# Reviewing a minibinder against a polymerase beta nucleotidyltransferase domain-containing protein

A tyrosine stands out on one helix of this site, offering both an aromatic face and a hydroxyl. The target is a polymerase beta nucleotidyltransferase domain-containing protein from Actinomycetes, possibly just one domain of it.

Target: MRTKEAVERLREIATGHDLRLVVLYGSRARGDAHTGSDWDIGYVPSTDVDHLSLLRDITEALTTDAVDVTDLSRASGLLRFRAASEGVVVWESTPGAFHDFAVAAALHWYDVEPTVRQAHDELLAGMS

Starting binder: MREEFRKKLREILEKYKDNYGKGLAGLMDELFELALEVSGGDKKEAKKLFRAFMNLYYEYRKR

In silico complex, binder last:
Amino acid sequence: MRTKEAVERLREIATGHDLRLVVLYGSRARGDAHTGSDWDIGYVPSTDVDHLSLLRDITEALTTDAVDVTDLSRASGLLRFRAASEGVVVWESTPGAFHDFAVAAALHWYDVEPTVRQAHDELLAGMS
Amino acid sequence: MREEFRKKLREILEKYKDNYGKGLAGLMDELFELALEVSGGDKKEAKKLFRAFMNLYYEYRKR
Repeated sequence: MRTKEAVERLREIATGHDLRLVVLYGSRARGDAHTGSDWDIGYVPSTDVDHLSLLRDITEALTTDAVDVTDLSRASGLLRFRAASEGVVVWESTPGAFHDFAVAAALHWYDVEPTVRQAHDELLAGMS
Repeated sequence: MREEFRKKLREILEKYKDNYGKGLAGLMDELFELALEVSGGDKKEAKKLFRAFMNLYYEYRKR
């Protein structure tokens, strides 16, 4: 299934489950997927969401079991940052939902990662 | 904020103007680096600047 068609089907599912945000990430979003690649799909719920019902709907819509569906509101900092960094926005229930998600994920990531990057930058600046 | 930093900020915003919804890795890295530079490495101030720069990007992309 082509990514554009998948995005269209995922939008319909997002409205049916009252999702605040749906993001496609991973190889399908980067454009380096092969036929057997997983669909990496992250969501942020607006209200309580039945994850298993959502997973079933997505699996049926994409006609494959090779899906990885994650509640980004409960995901690790690394996974949230990856979703913001690579993410193709499938659905926003309100304007700026992805922006708010991305800012929060980045601020958390740079809070825990900056020491490593700063040390790397200092090494490069000093390597004369 | 110094004029040289405003010029850098505008260049970054223009570079990534069409990237909303397509992945923000480059934008976020460059804005955080600029925020660190402007703040003289003060991480608390840099985070406040980064949030402000991202909010400005959100409005800038509409142009």

All structures and binding effects here come from computation, not measurement. Each candidate alters the parent, the best design so far. The binder has 63 residues, so every higher residue number belongs to the target.

Initially, a binder loop hydrogen-bonds to the target's backbone between Ala84 and Val89. The binder's second helix reaches Phe81 and that tyrosine, Tyr110, while its third follows the target helix from Gly96 to Asp111.

## Candidate 1

Leucine goes in place of Met54, a third-helix residue resting against His99 and Val103. The resulting binder is predicted to grip far less firmly than the parent. It finds no reliable pose, which suggests that branched leucine cannot fit where flexible methionine does.

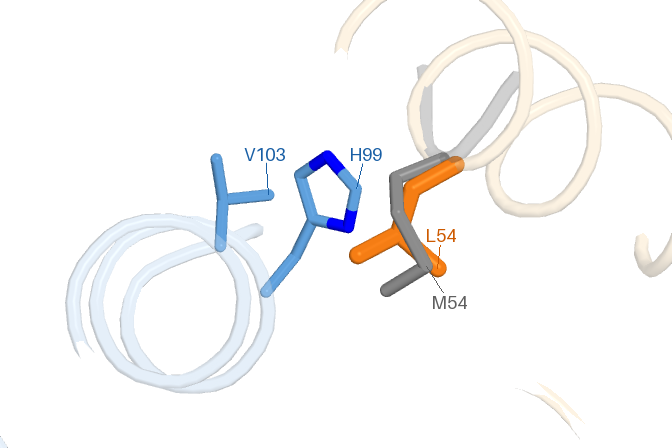
Leucine in place of Met54, with the old side chain gray, the new orange, and target residues His99 and Val103 blue. Each close-up shows one of several predicted models, with close polar atoms joined by dashes; some don't hold up in repeat predictions, and the text doesn't count them.

## Candidate 2

Tyrosines go in place of Ala25 and Phe32, second-helix residues touching Ser85 and Tyr110, respectively. My read of the prediction is a gain in affinity, and this becomes the parent. Tyr25 adds contact with Phe81 and Tyr32 stays against Tyr110, though Asp29 loses its hydrogen bonds there. Added aromatic packing may help, but this comparison cannot divide the credit.

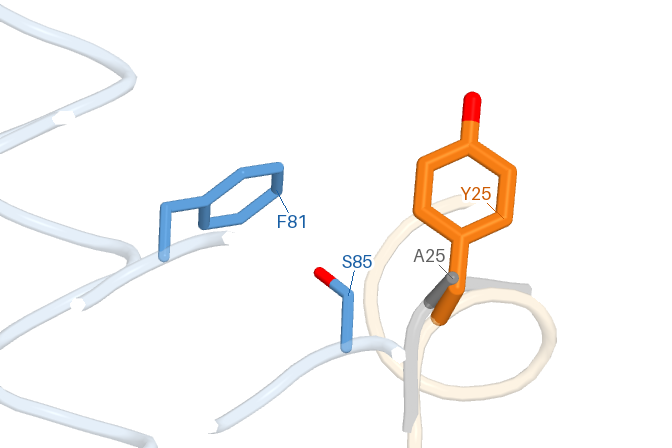
Tyrosine in place of Ala25, beside target Phe81 and Ser85.

## Candidate 3

Phenylalanine returns in place of Tyr32, which lies against Tyr110. The computed effect is unfavorable, so tyrosine stays. Either ring contacts Tyr110; the hydroxyl appears to matter, for reasons the contacts do not show.

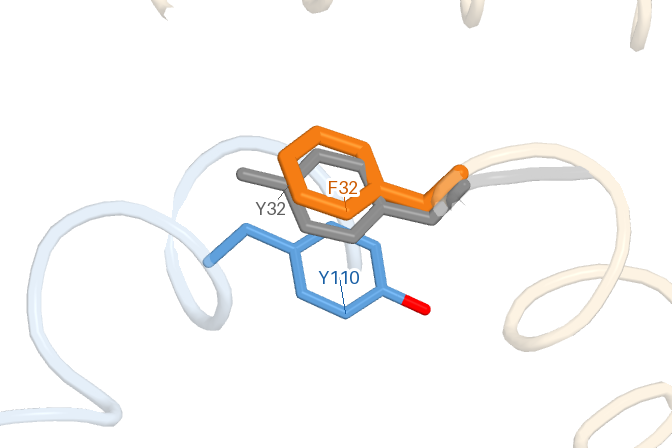
Phenylalanine in place of Tyr32, beside target Tyr110.

## Candidate 4

Threonine goes in place of Tyr20, and tryptophan in place of Arg51. The loop tyrosine touches Phe98 and hydrogen-bonds to Glu92 and the His99 backbone; the third-helix arginine meets Val103. The modelled grip is far weaker, with no dependable pose. Threonine probably lacks the reach, although tryptophan could also crowd the interface.

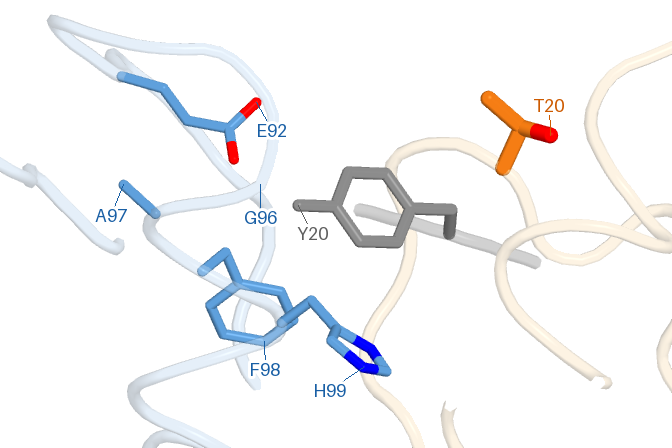
Threonine in place of Tyr20, near target Glu92, Phe98 and His99.

## Candidate 5

This candidate has glutamine in place of Met54 and phenylalanine in place of Tyr58. Both old residues touch His99, and Tyr58 hydrogen-bonds to the Gly96 backbone. The prediction points to a large loss in affinity. No convincing complex forms; added polarity beside Val103, the missing hydroxyl, or both may be responsible.

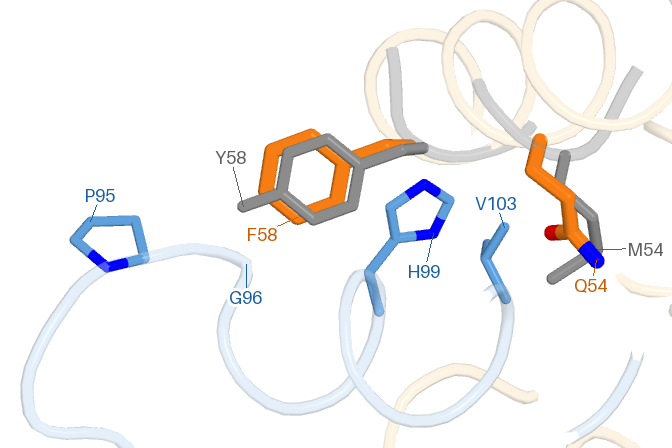
Glutamine in place of Met54 and phenylalanine in place of Tyr58, near target Gly96, His99 and Val103.

## Candidate 6

Glutamate goes in place of Lys22, a loop residue grazing Gly87, and tyrosine in place of Phe50, which nestles against Ala106, Leu107 and Tyr110. The predicted effect is strongly unfavorable, and the pose is uncertain. Burying a hydroxyl in that nonpolar patch may be costly, though the charge reversal could contribute.

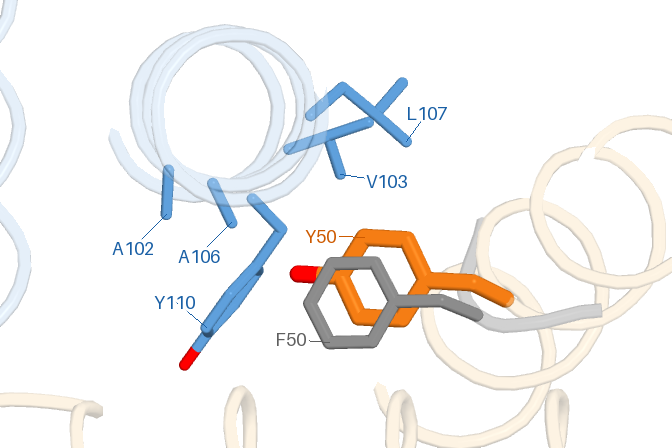
Tyrosine in place of Phe50, near target Ala106, Leu107 and Tyr110.

## Candidate 7

Aspartate in place of Phe50 and valine in place of Arg51 alter the face covering Val103, Ala106, Leu107 and Tyr110. This binder is expected to hold far less firmly and cannot be placed reliably. A likely reason is that a short, charged side chain substitutes poorly for a buried ring, but valine's share is unknown.

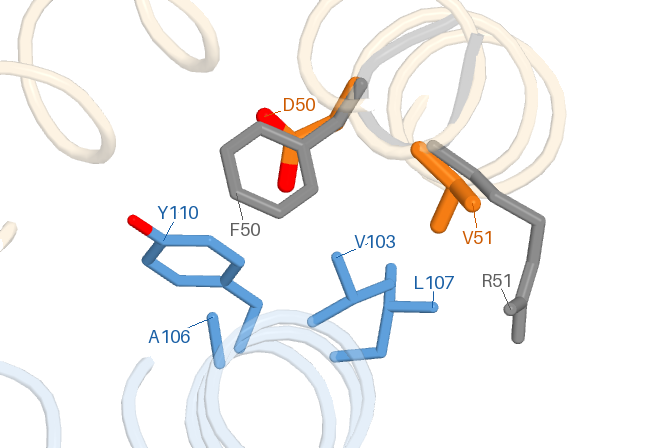
Aspartate in place of Phe50 and valine in place of Arg51, laid onto the parent's pose near target Val103, Ala106, Leu107 and Tyr110.

## Candidate 8

Serine goes in place of Lys22, beside Gly87, and leucine in place of Asn55, which hydrogen-bonds to His99. I read the model as showing a large drop in affinity. Ser22 skims Gly87 and Val88, Leu55 only brushes His99, and Arg51 leaves Val103. Losing asparagine's hydrogen bond may contribute, despite a new one from the Met54 backbone to His99.

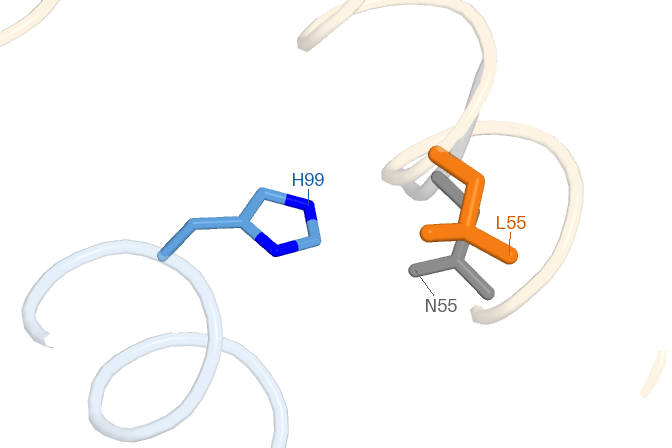
Leucine in place of Asn55, beside target His99.

## Candidate 9

Leucine goes in place of Tyr25, which touches Phe81 and Ser85, and serine in place of Tyr58, which covers Gly96 and His99. Computed binding suffers greatly. Leu25 keeps the packing but loses the backbone bond to Ser85. Ser58 hardly reaches His99, and Asn55 loses its bond there. Hydrogen bonds gained by Asp29 and Met54 apparently cannot compensate.

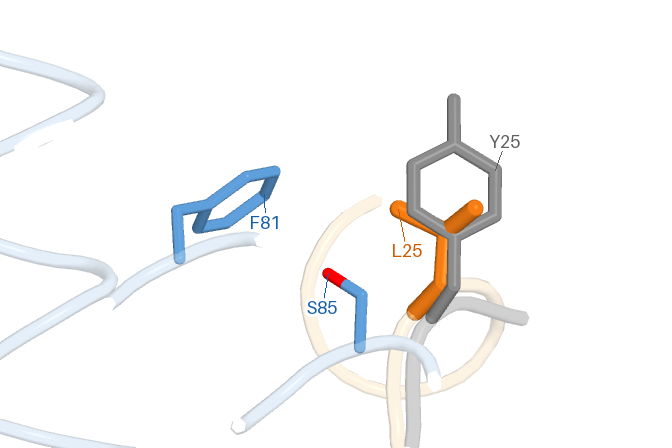
Leucine in place of Tyr25, beside target Phe81 and Ser85.

## Candidate 10

Tyrosine goes in place of Leu24, a loop residue that leans on Phe98 and makes backbone hydrogen bonds with Ala84 and Ser85. The predicted grip is about as firm as before, and the parent stays. Tyr24 keeps those contacts, reaches Ala102 and hydrogen-bonds to His99, while Asp29 regains its bonds to Tyr110. However, Tyr20 loses His99, so gains and losses may cancel.

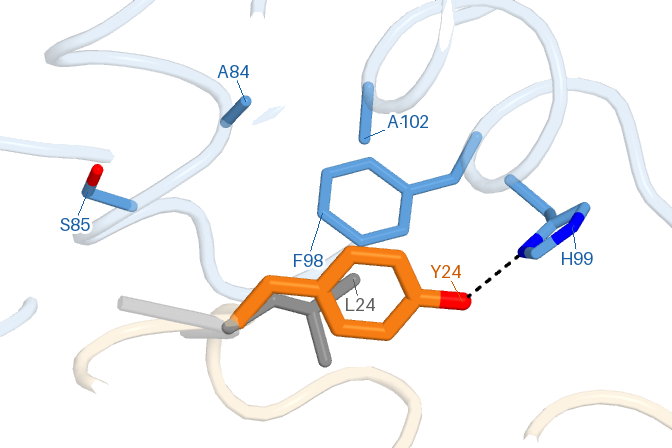
Tyrosine in place of Leu24, near target Ala84, Ser85, Phe98, His99 and Ala102.

## Candidate 11

Threonine goes in place of Glu33, a second-helix residue with no lasting target contact. The model indicates a gain in affinity, and the change is carried forward. Threonine makes no consistent contact either, so the interface offers no explanation.

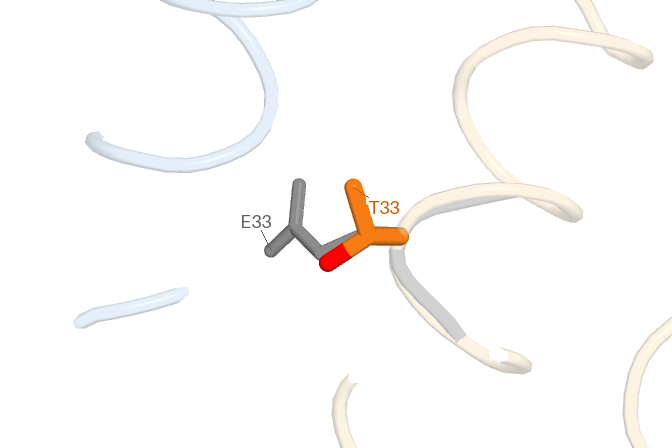
Threonine in place of Glu33, with the old binder laid onto the new pose and no target residue close enough to draw.

## Candidate 12

In the third helix, arginine goes in place of Lys43, which grazes Tyr110, and tryptophan in place of Tyr57, which has no regular target partner. The predicted effect is favorable, and both changes join the parent. Arg43 settles against Pro114, while Trp57 brushes His99. Arginine may usefully extend the interface, but neither change is tested alone.

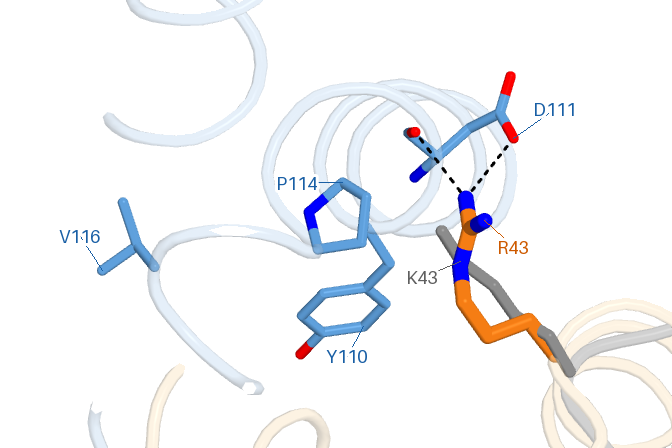
Arginine in place of Lys43, near target Tyr110, Asp111, Pro114 and Val116.

## Candidate 13

Arginine goes in place of Met28, which sits among Phe81, Ala84, Ser85 and Ala102, and phenylalanine in place of Tyr32, against Tyr110. The modelled hold is far weaker than the parent's. Arg28 adds hydrogen bonds to Ser85 and the backbones of Phe81 and Ala102, but these may not repay burying a charge. Phe32 was already unfavorable alone and probably shares the blame.

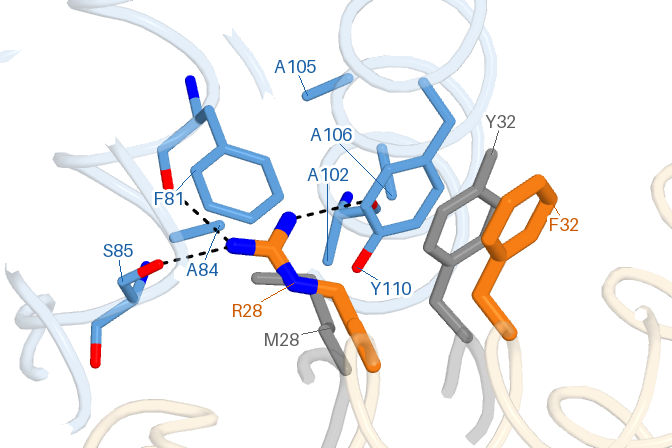
Arginine in place of Met28 and phenylalanine in place of Tyr32, near target Phe81, Ser85, Ala102 and Tyr110.

## Candidate 14

Alanine goes in place of Tyr25, against Phe81 and Ser85, and phenylalanine in place of Tyr58, against Gly96 and His99. My read is a predicted loss in affinity. Ala25 no longer reaches Phe81, and Phe58 keeps its packing without the hydrogen bond to Gly96. Either loss could account for the result.

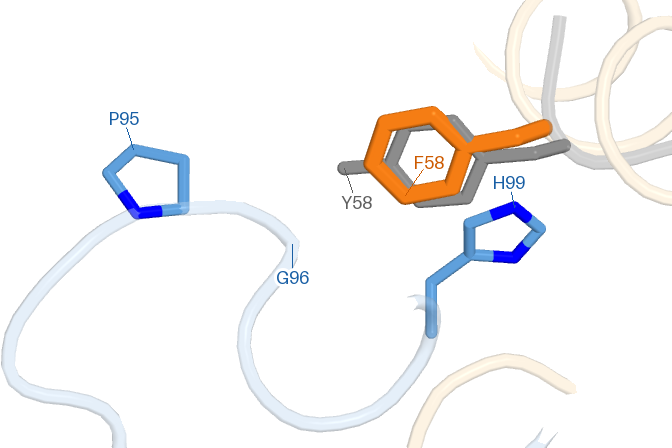
Phenylalanine in place of Tyr58, near target Pro95, Gly96 and His99.

## Candidate 15

Valines go in place of Thr33, now lightly touching Arg117, and Phe50, which spans Ala106, Leu107 and Tyr110. The computed effect is strongly unfavorable. Val50 retains only Leu107, probably leaving the patch underfilled. New contacts elsewhere, including Val33 with Leu123 and Tyr32 with His120, do not rescue the design.

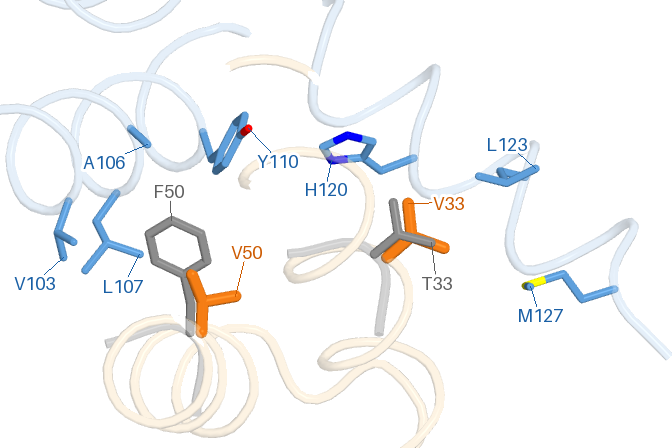
Valines in place of Thr33 and Phe50, near target Ala106, Leu107, Tyr110 and Leu123.

## Candidate 16

Threonine goes in place of Gly21, whose backbone hydrogen-bonds to that of Val89 in a target strand. This yields a binder expected to grip less firmly. The bond disappears, and Thr21 merely skims Gly87, Val88 and Val89. Glycine probably allows a close approach or loop shape that branched threonine resists.

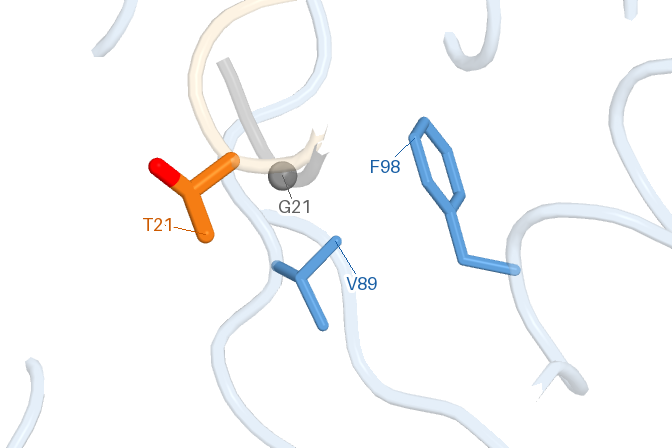
Threonine in place of Gly21, near target Val89 and Phe98.

## Candidate 17

Serine goes in place of Tyr25, against Phe81 and Ser85, and tryptophan in place of Tyr32, against Tyr110. The prediction reads as a loss in affinity. Ser25 keeps Ser85 but loses Phe81, while Trp32 still meets Tyr110. The missing packing is a plausible cause, though tryptophan may also suit its position less well.

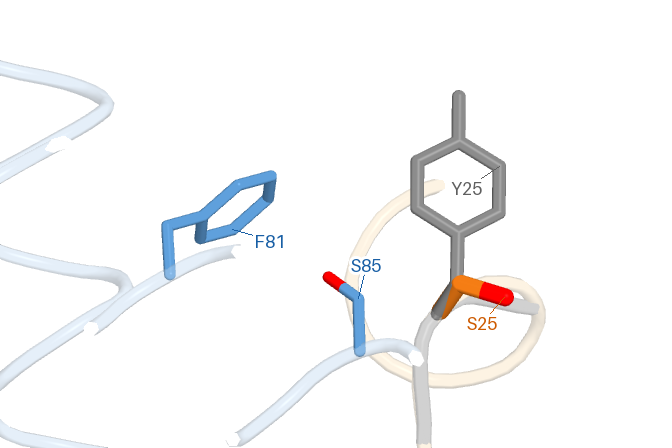
Serine in place of Tyr25, beside target Phe81 and Ser85.

## What this target wants from a binder

The best design is candidate 12, predicted to bind far better than the start. It carries tyrosines in place of Ala25 and Phe32, threonine in place of Glu33, arginine in place of Lys43 and tryptophan in place of Tyr57.

Final binder: MREEFRKKLREILEKYKDNYGKGLYGLMDELYTLALEVSGGDRKEAKKLFRAFMNLWYEYRKR

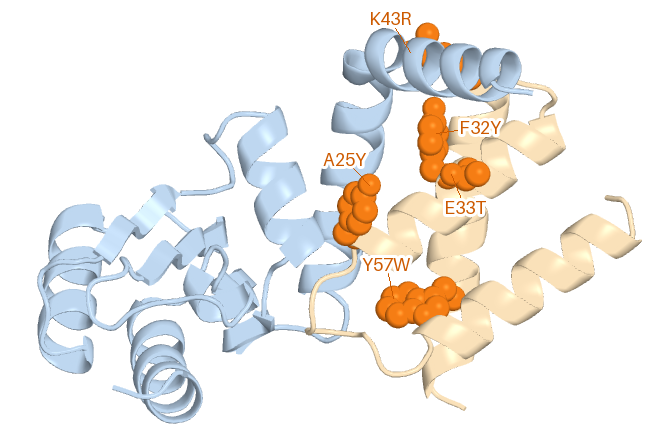
The final complex, with the target pale blue, the binder pale orange and side chains that differ from the start as orange spheres.

In the binder's loop, the predictions favor Gly21 for backbone pairing with Val89, and accept leucine or tyrosine at position 24. Along the helices, single changes support tyrosine over phenylalanine at 32, threonine over glutamate at 33, and methionine over leucine at 54.

Paired changes give less certain support to aromatic rings at 20, 25 and 50, facing the target's Phe98, Phe81 and Leu107 patch, respectively. They likewise favor nonpolar Met28, with Asn55 and Tyr58 hydrogen-bonding to His99 and Gly96. At the edge of the final model, Arg43 meets Pro114, and salt bridges join Lys47 to Asp111 and Asp29 to Arg117.

The predictions argue against charged or more polar side chains at 28, 50 and 54, and against trading interface rings for smaller residues. They do not reliably reward extra hydrogen bonds, especially where these bury a charge or displace an existing contact.